Nanobody variants against a Halobellus output domain protein

The nanobody covered an acidic helix, an exposed strand edge and nearby loops on its target, the Halobacterial output domain-containing protein from Halobellus. All structures and changes in binding were computational predictions, and none was checked by experiment.

Target sequence: MPISDDEWESGREWTDTERAVAEFLDAVAPRAYAVAELHQLFVDGGTVTVPESDESGLDVVRDEDAEQEFDSDTSRVDVAPMDVTERELRAAANGLRDAEYLDSKAIRTADGFVTHYRRCDCGMF

Starting nanobody: QLQLVESGGGLVQAGGSMRLSCAASRNFGINYMGWHRQAPGKQRELVAKISSFVIIRADSVKGRFTISRDNTKNTVYLQMNSLKVEDTAVYYCAASLSPRGDTYWGQGTQVTVSS

Numbering is sequential along each chain, not by an antibody scheme. In the binder's CDR2, Ser51 hydrogen-bonded to target Glu23, while Phe53, Val54 and Ile56 lay against the helix. The backbones of binder Ile55, Arg57 and Asp59 paired with target Asp78, Arg76 and Thr74, respectively. Each variant was made from, and compared with, the parent sequence, meaning the best design up to that point.

1. With N31R+S51N+I55K, the modelled interface deteriorated. In the parent sequence, Asn31 had grazed target Glu23, Ser51 had hydrogen-bonded to it, and Ile55 had paired with the backbone of target Asp78. The variant could not be placed reliably, so its contacts and the part played by each replacement remained unknown.

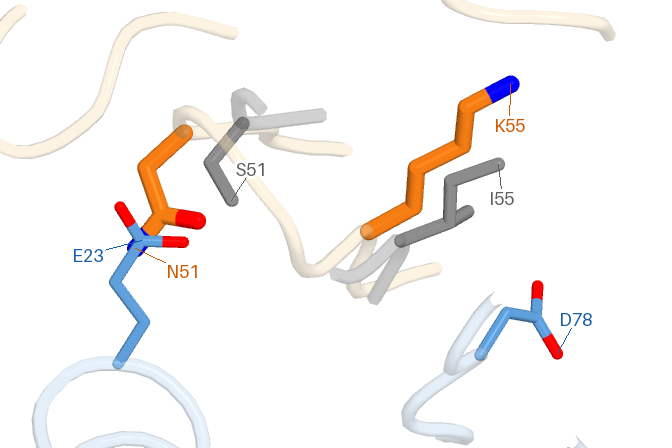
I55K and S51N are shown with old side chains in gray, new ones in orange, and target Glu23 and Asp78 in blue. The close-ups each come from a single predicted structure, whose polar contacts are dashed; the discussion ignores those that don't recur across predictions.

2. I56V+R57Y+R100T made the modelled interface deteriorate and left the binding position uncertain. Binder Ile56 had rested on target Ala27 and Val77, Arg57 had formed a salt bridge with target Asp78, and Arg100 had hydrogen-bonded to the target backbone at Tyr101 and Cys120. No single replacement could be blamed.

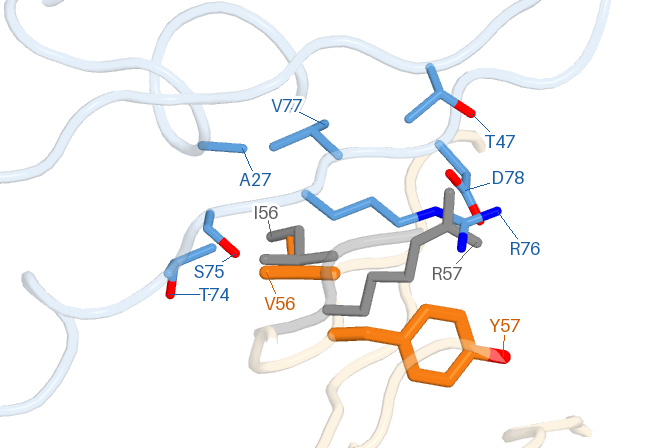
R57Y and I56V are shown with target Ala27, Arg76, Val77 and Asp78.

3. With R57Y alone, the modelled interface deteriorated. Tyrosine kept the backbone hydrogen bond to target Arg76 and removed a positive charge from beside it, but gave up the salt bridge to target Asp78. A bulky aromatic ring may have been a poor match for this charged stretch of strand.

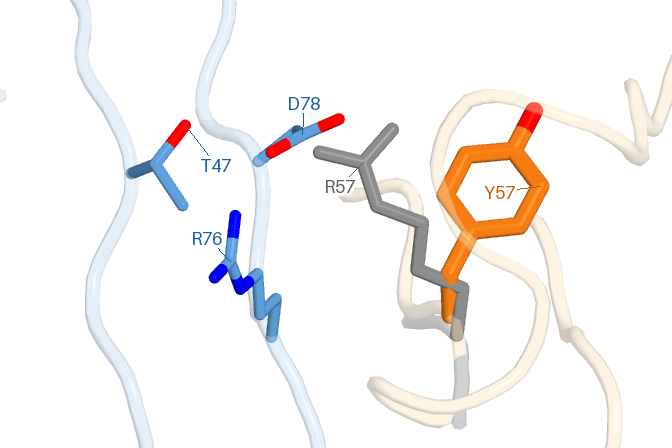
R57Y is shown with target Thr47, Arg76 and Asp78.

4. P99F left the modelled interface about the same and was not kept. In CDR3, Pro99 had only brushed target Asp26 and Tyr101, whereas phenylalanine packed against target Ala22, Glu23 and Tyr101. The contacts did not explain why the added packing brought no gain.

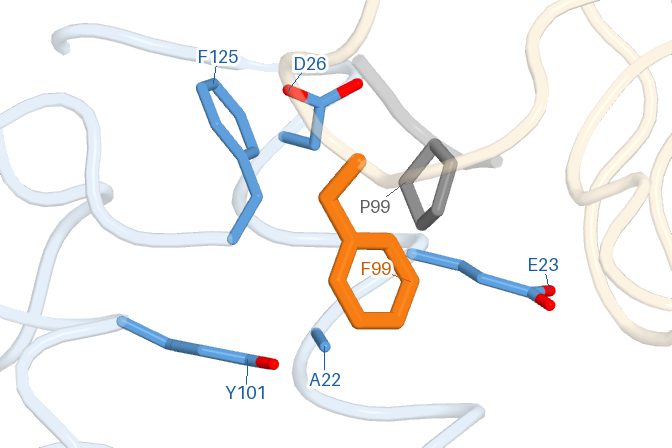
P99F is shown among target Ala22, Glu23, Asp26, Tyr101 and Phe125.

5. S51R+I55N+P99Y caused the modelled interface to deteriorate sharply, and no dependable pose emerged. The replacements affected Ser51's hydrogen bond to target Glu23, the residue paired with target Asp78, and a lightly engaged CDR3 proline. Arginine may have been too long for the serine's place, though the other replacements could have contributed.

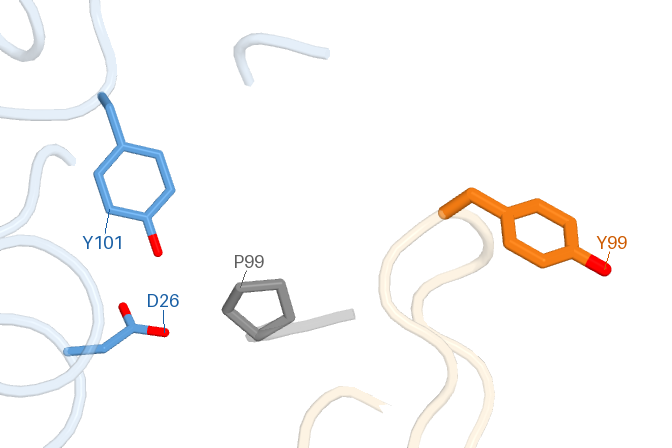
P99Y is shown near target Asp26 and Tyr101, with the variant laid onto the parent sequence's pose.

6. After F53R, the modelled interface deteriorated greatly. Binder Phe53 had lain across target Asp16, Arg19 and Ala20, with a backbone hydrogen bond to target Glu23; the arginine variant had no trustworthy placement. Despite the acidic neighbours, this patch appeared to need a flat nonpolar face more than a positive charge, which target Arg19 might also repel.

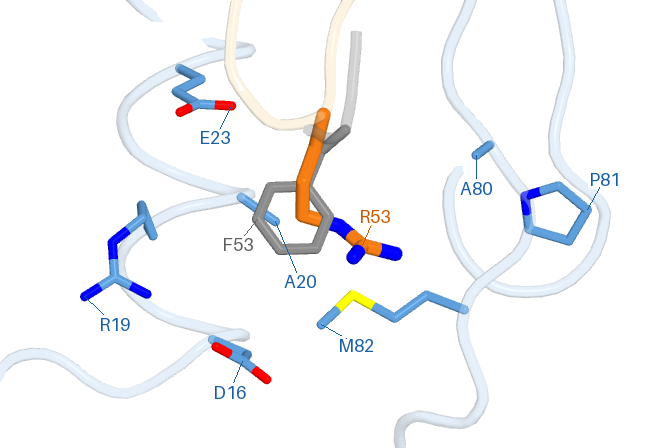
F53R is shown with target Asp16, Arg19, Ala20, Glu23 and Met82.

7. I56E+R57G brought a large deterioration in the modelled interface, with no reliable pose. Glutamate put a charge where Ile56 had met nonpolar target Ala27 and Val77. Glycine removed the side chain that bridged to target Asp78, and it generally makes strands less stable. Either could have disturbed the pairing.

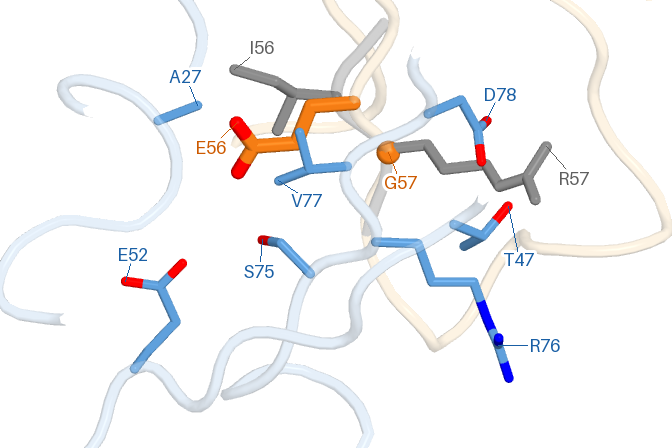
I56E and R57G, overlaid on the parent sequence's pose, are shown with target Ala27, Arg76, Val77 and Asp78.

8. Under N31K+R100E, the modelled interface held roughly level, and the parent sequence stayed. Neither new side chain made lasting contact, so Asn31's light touch on target Glu23 and Arg100's hydrogen bonds were gone. Meanwhile, binder Phe53 gained packing on target Glu23, and binder Pro99 on target Asp26. The lost bonds were perhaps minor, or offset by these gains.

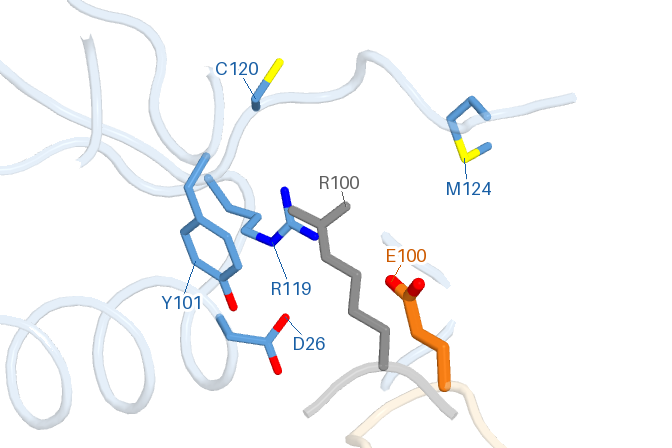
R100E is shown with target Asp26, Tyr101, Arg119, Cys120 and Met124.

9. With F53M+R57E, the modelled interface deteriorated severely and the binder's position was unresolved. Flexible methionine replaced the ring that had covered target Asp16, Arg19 and Ala20, while glutamate reversed the charge facing target Asp78. Both were plausible causes.

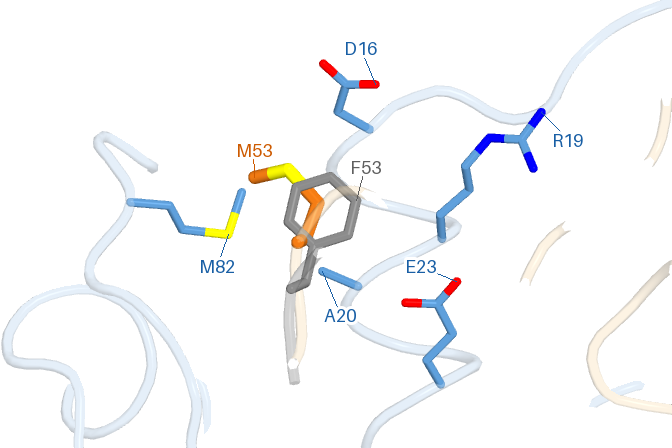
F53M is shown beside target Asp16, Arg19, Ala20, Glu23 and Met82.

10. S52H made little difference to the modelled interface and was not adopted. Ser52 had scarcely reached target Glu23; His52 formed a backbone hydrogen bond to it, and binder Phe53 also packed against it. A backbone bond needs no particular side chain, which may be why histidine offered no advantage.

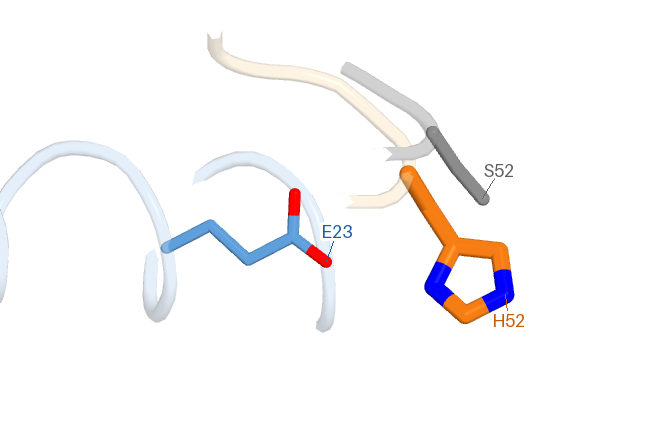
S52H is shown next to target Glu23.

11. Y32F+S51V made the modelled interface deteriorate steeply, leaving no credible pose. Each replacement removed a hydroxyl, but Tyr32 had only skimmed target Glu23, whereas Ser51 had hydrogen-bonded to it. Valine's side chain cannot make that bond, so it was the likelier cause, although it was not tested alone.

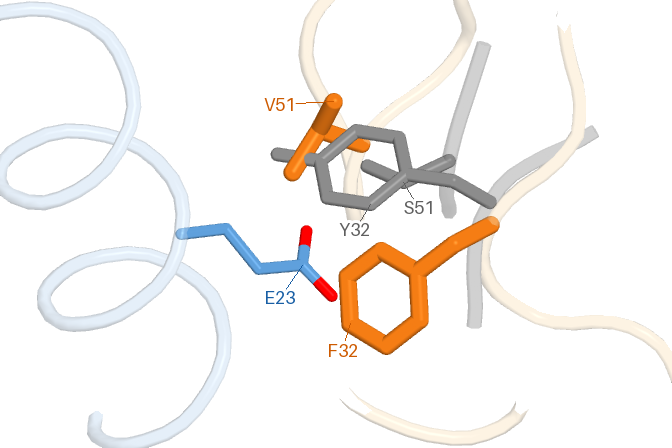
S51V and Y32F are shown by target Glu23, with the variant superimposed on the parent sequence's pose.

12. With I55T, the modelled interface improved, and this variant became the parent sequence. Thr55 kept isoleucine's backbone pairing with target Asp78, and binder Phe53 gained packing on target Glu23. Both isoleucine and threonine are beta-branched and suit a strand, but the unchanged contact at position 55 did not explain the gain.

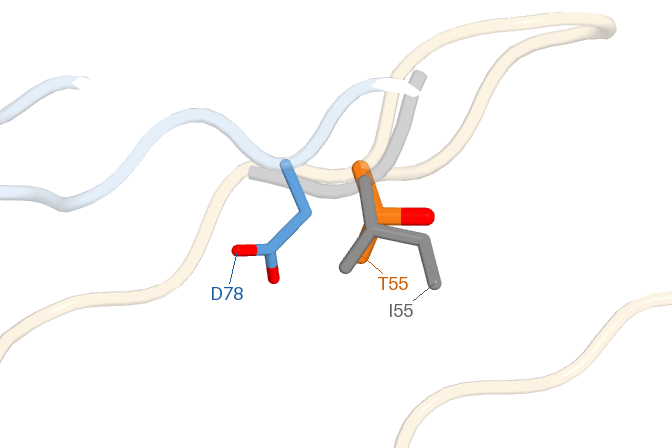
I55T is shown opposite target Asp78.

13. S52R+V54E+R100L led to a large deterioration in the modelled interface, and the variant could not be positioned with confidence. In the parent sequence, Ser52 had a backbone hydrogen bond to target Glu23, Val54 leaned on target Glu23 and Phe24, and Arg100 bonded to the target backbone at Cys120 and Cys122. An acid at position 54 could have repelled target Glu23, though that replacement was not isolated.

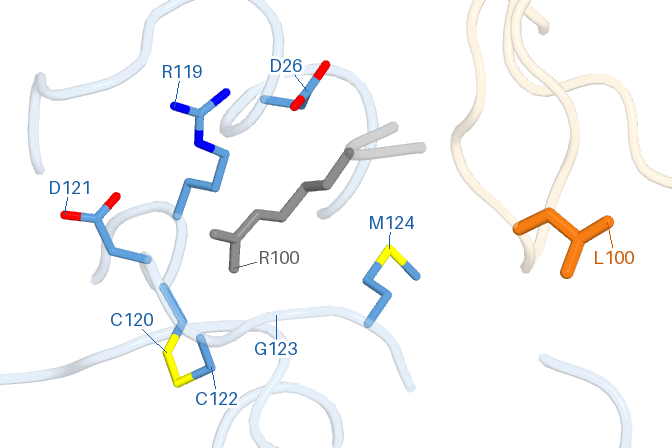
R100L, laid onto the parent sequence's pose, is shown near target Asp26, Arg119, Cys120 and Cys122.

14. I56V+P99F improved the modelled interface, and both replacements were carried forward. The shorter Val56 kept contact with target Val77 but lost target Ala27. Pro99 had rested on target Tyr101, whereas Phe99 reached target Trp14, Ala22 and Glu23. Since P99F alone had been neutral, any benefit from the ring may have depended on binder Thr55 or Val56.

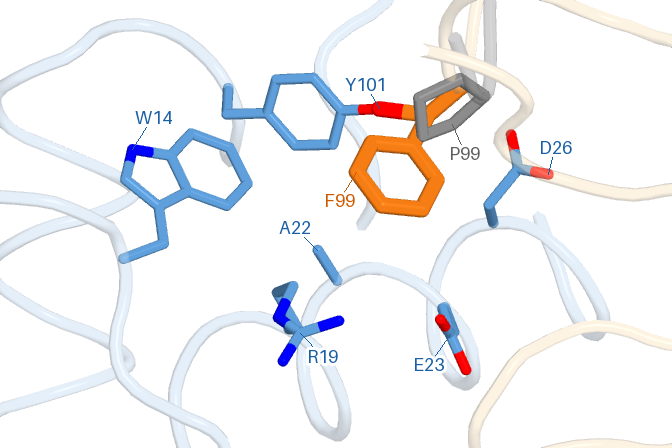
P99F is shown with target Trp14, Ala22, Glu23 and Tyr101.

15. With Y32F+T55I+R57N, the modelled interface improved, giving a new parent sequence. In CDR1, Phe32 packed against target Glu23 and Asp26, where tyrosine had made no steady contact. The restored Ile55 and the new Asn57 kept their backbone pairing, though the salt bridge to target Asp78 disappeared. Binder Phe53 gained target Met82, and binder Phe99 lost target Glu23. The salt bridge thus seemed dispensable here, but no one replacement could be credited.

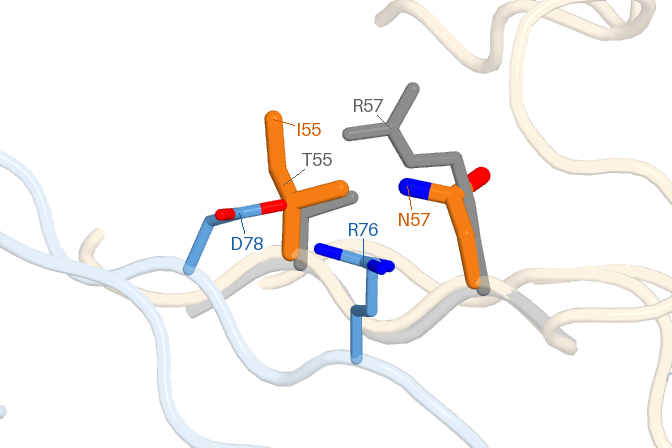
R57N and T55I are shown alongside target Arg76 and Asp78.

16. After N57F+F99G+R100K, the modelled interface deteriorated greatly. Phe57 retained the backbone bond to target Arg76, but CDR3 lost its packing. Phe99 had lain against target Trp14 and Tyr101, and Arg100 against target Phe125; Gly99 merely grazed target Tyr101 and Arg119, as Lys100 did target Met124. Lost packing, a more flexible loop and an aromatic ring at position 57 may all have mattered.

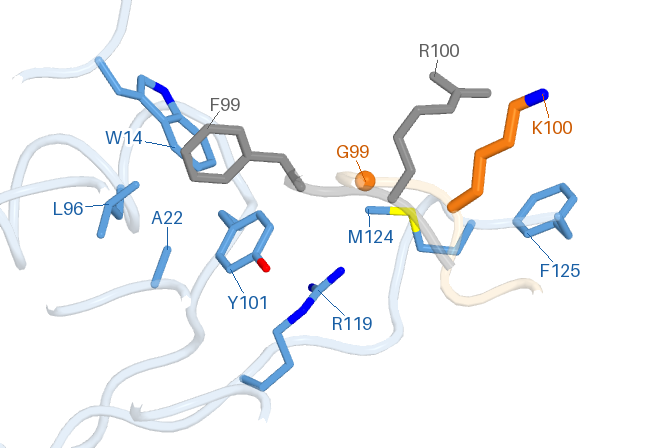
F99G and R100K are shown with target Trp14, Tyr101, Arg119, Met124 and Phe125.

17. S51R by itself made the modelled interface deteriorate sharply. Serine had both hydrogen-bonded to and packed against target Glu23, while the arginine variant yielded no reliable pose. Although arginine can pair with glutamate, this site probably had room only for a small hydrogen-bond donor.

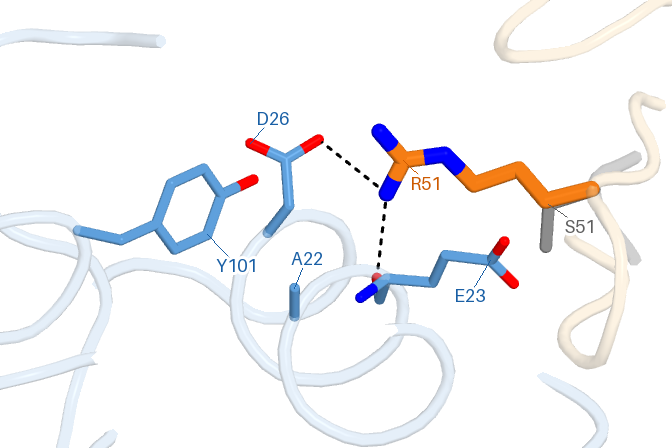
S51R is shown with target Ala22, Glu23, Asp26 and Tyr101.

18. With N57D+F99S+R100L, the modelled interface deteriorated. Asp57 kept the backbone bond to target Arg76 and added a salt bridge to it, but sat near the like charge of target Asp78. Ser99 and Leu100 made no persistent contacts, giving up target Trp14, Tyr101 and Phe125. These costs apparently outweighed the new bridge.

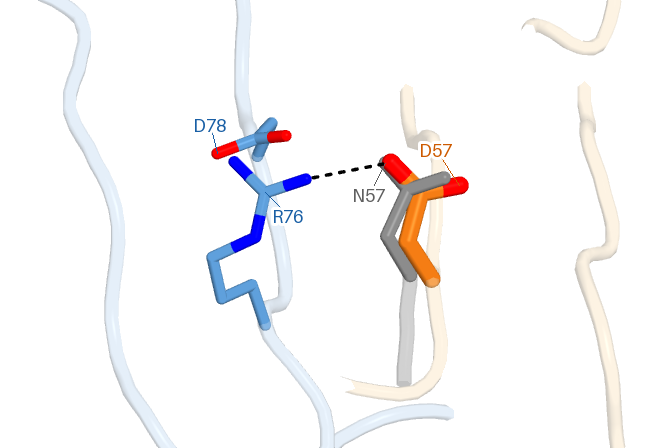
N57D is shown with target Arg76 and Asp78.

The best design was variant 15, which carried Y32F+I56V+R57N+P99F relative to the start. Its modelled interface was greatly improved over the starting one and was predicted with confidence.

Final nanobody: QLQLVESGGGLVQAGGSMRLSCAASRNFGINFMGWHRQAPGKQRELVAKISSFVIVNADSVKGRFTISRDNTKNTVYLQMNSLKVEDTAVYYCAASLSFRGDTYWGQGTQVTVSS

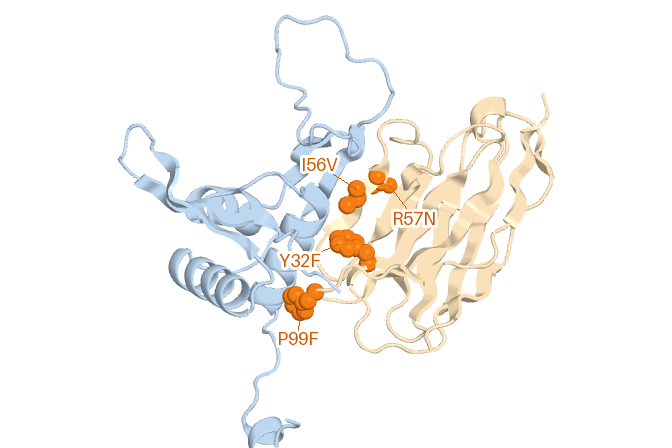
The final complex is shown with the target pale blue, the binder pale orange, and side chains that differ from the start as orange spheres.

The predictions favored a binder whose CDR2 held both helix and strand. Against the helix, that meant a small hydroxyl at Ser51 for target Glu23, an aromatic ring at Phe53, and compact nonpolar side chains at positions 54 and 56. Along the strand, it meant backbone pairing through isoleucine or threonine at 55, asparagine or arginine at 57, and framework Asp59, which was never varied and also formed a salt bridge with target Arg76. Around this core, the favored design placed Phe32 on target Glu23 and Asp26, Phe99 on target Trp14 and Tyr101, and Arg100 on target Phe125.

Despite the target's acidity, the predictions disfavored arginine at binder positions 51 and 53. They also went against tyrosine at 57 and, on evidence from combined replacements only, against acids at 54, 56 or 57 and against trading Phe99 for a small residue.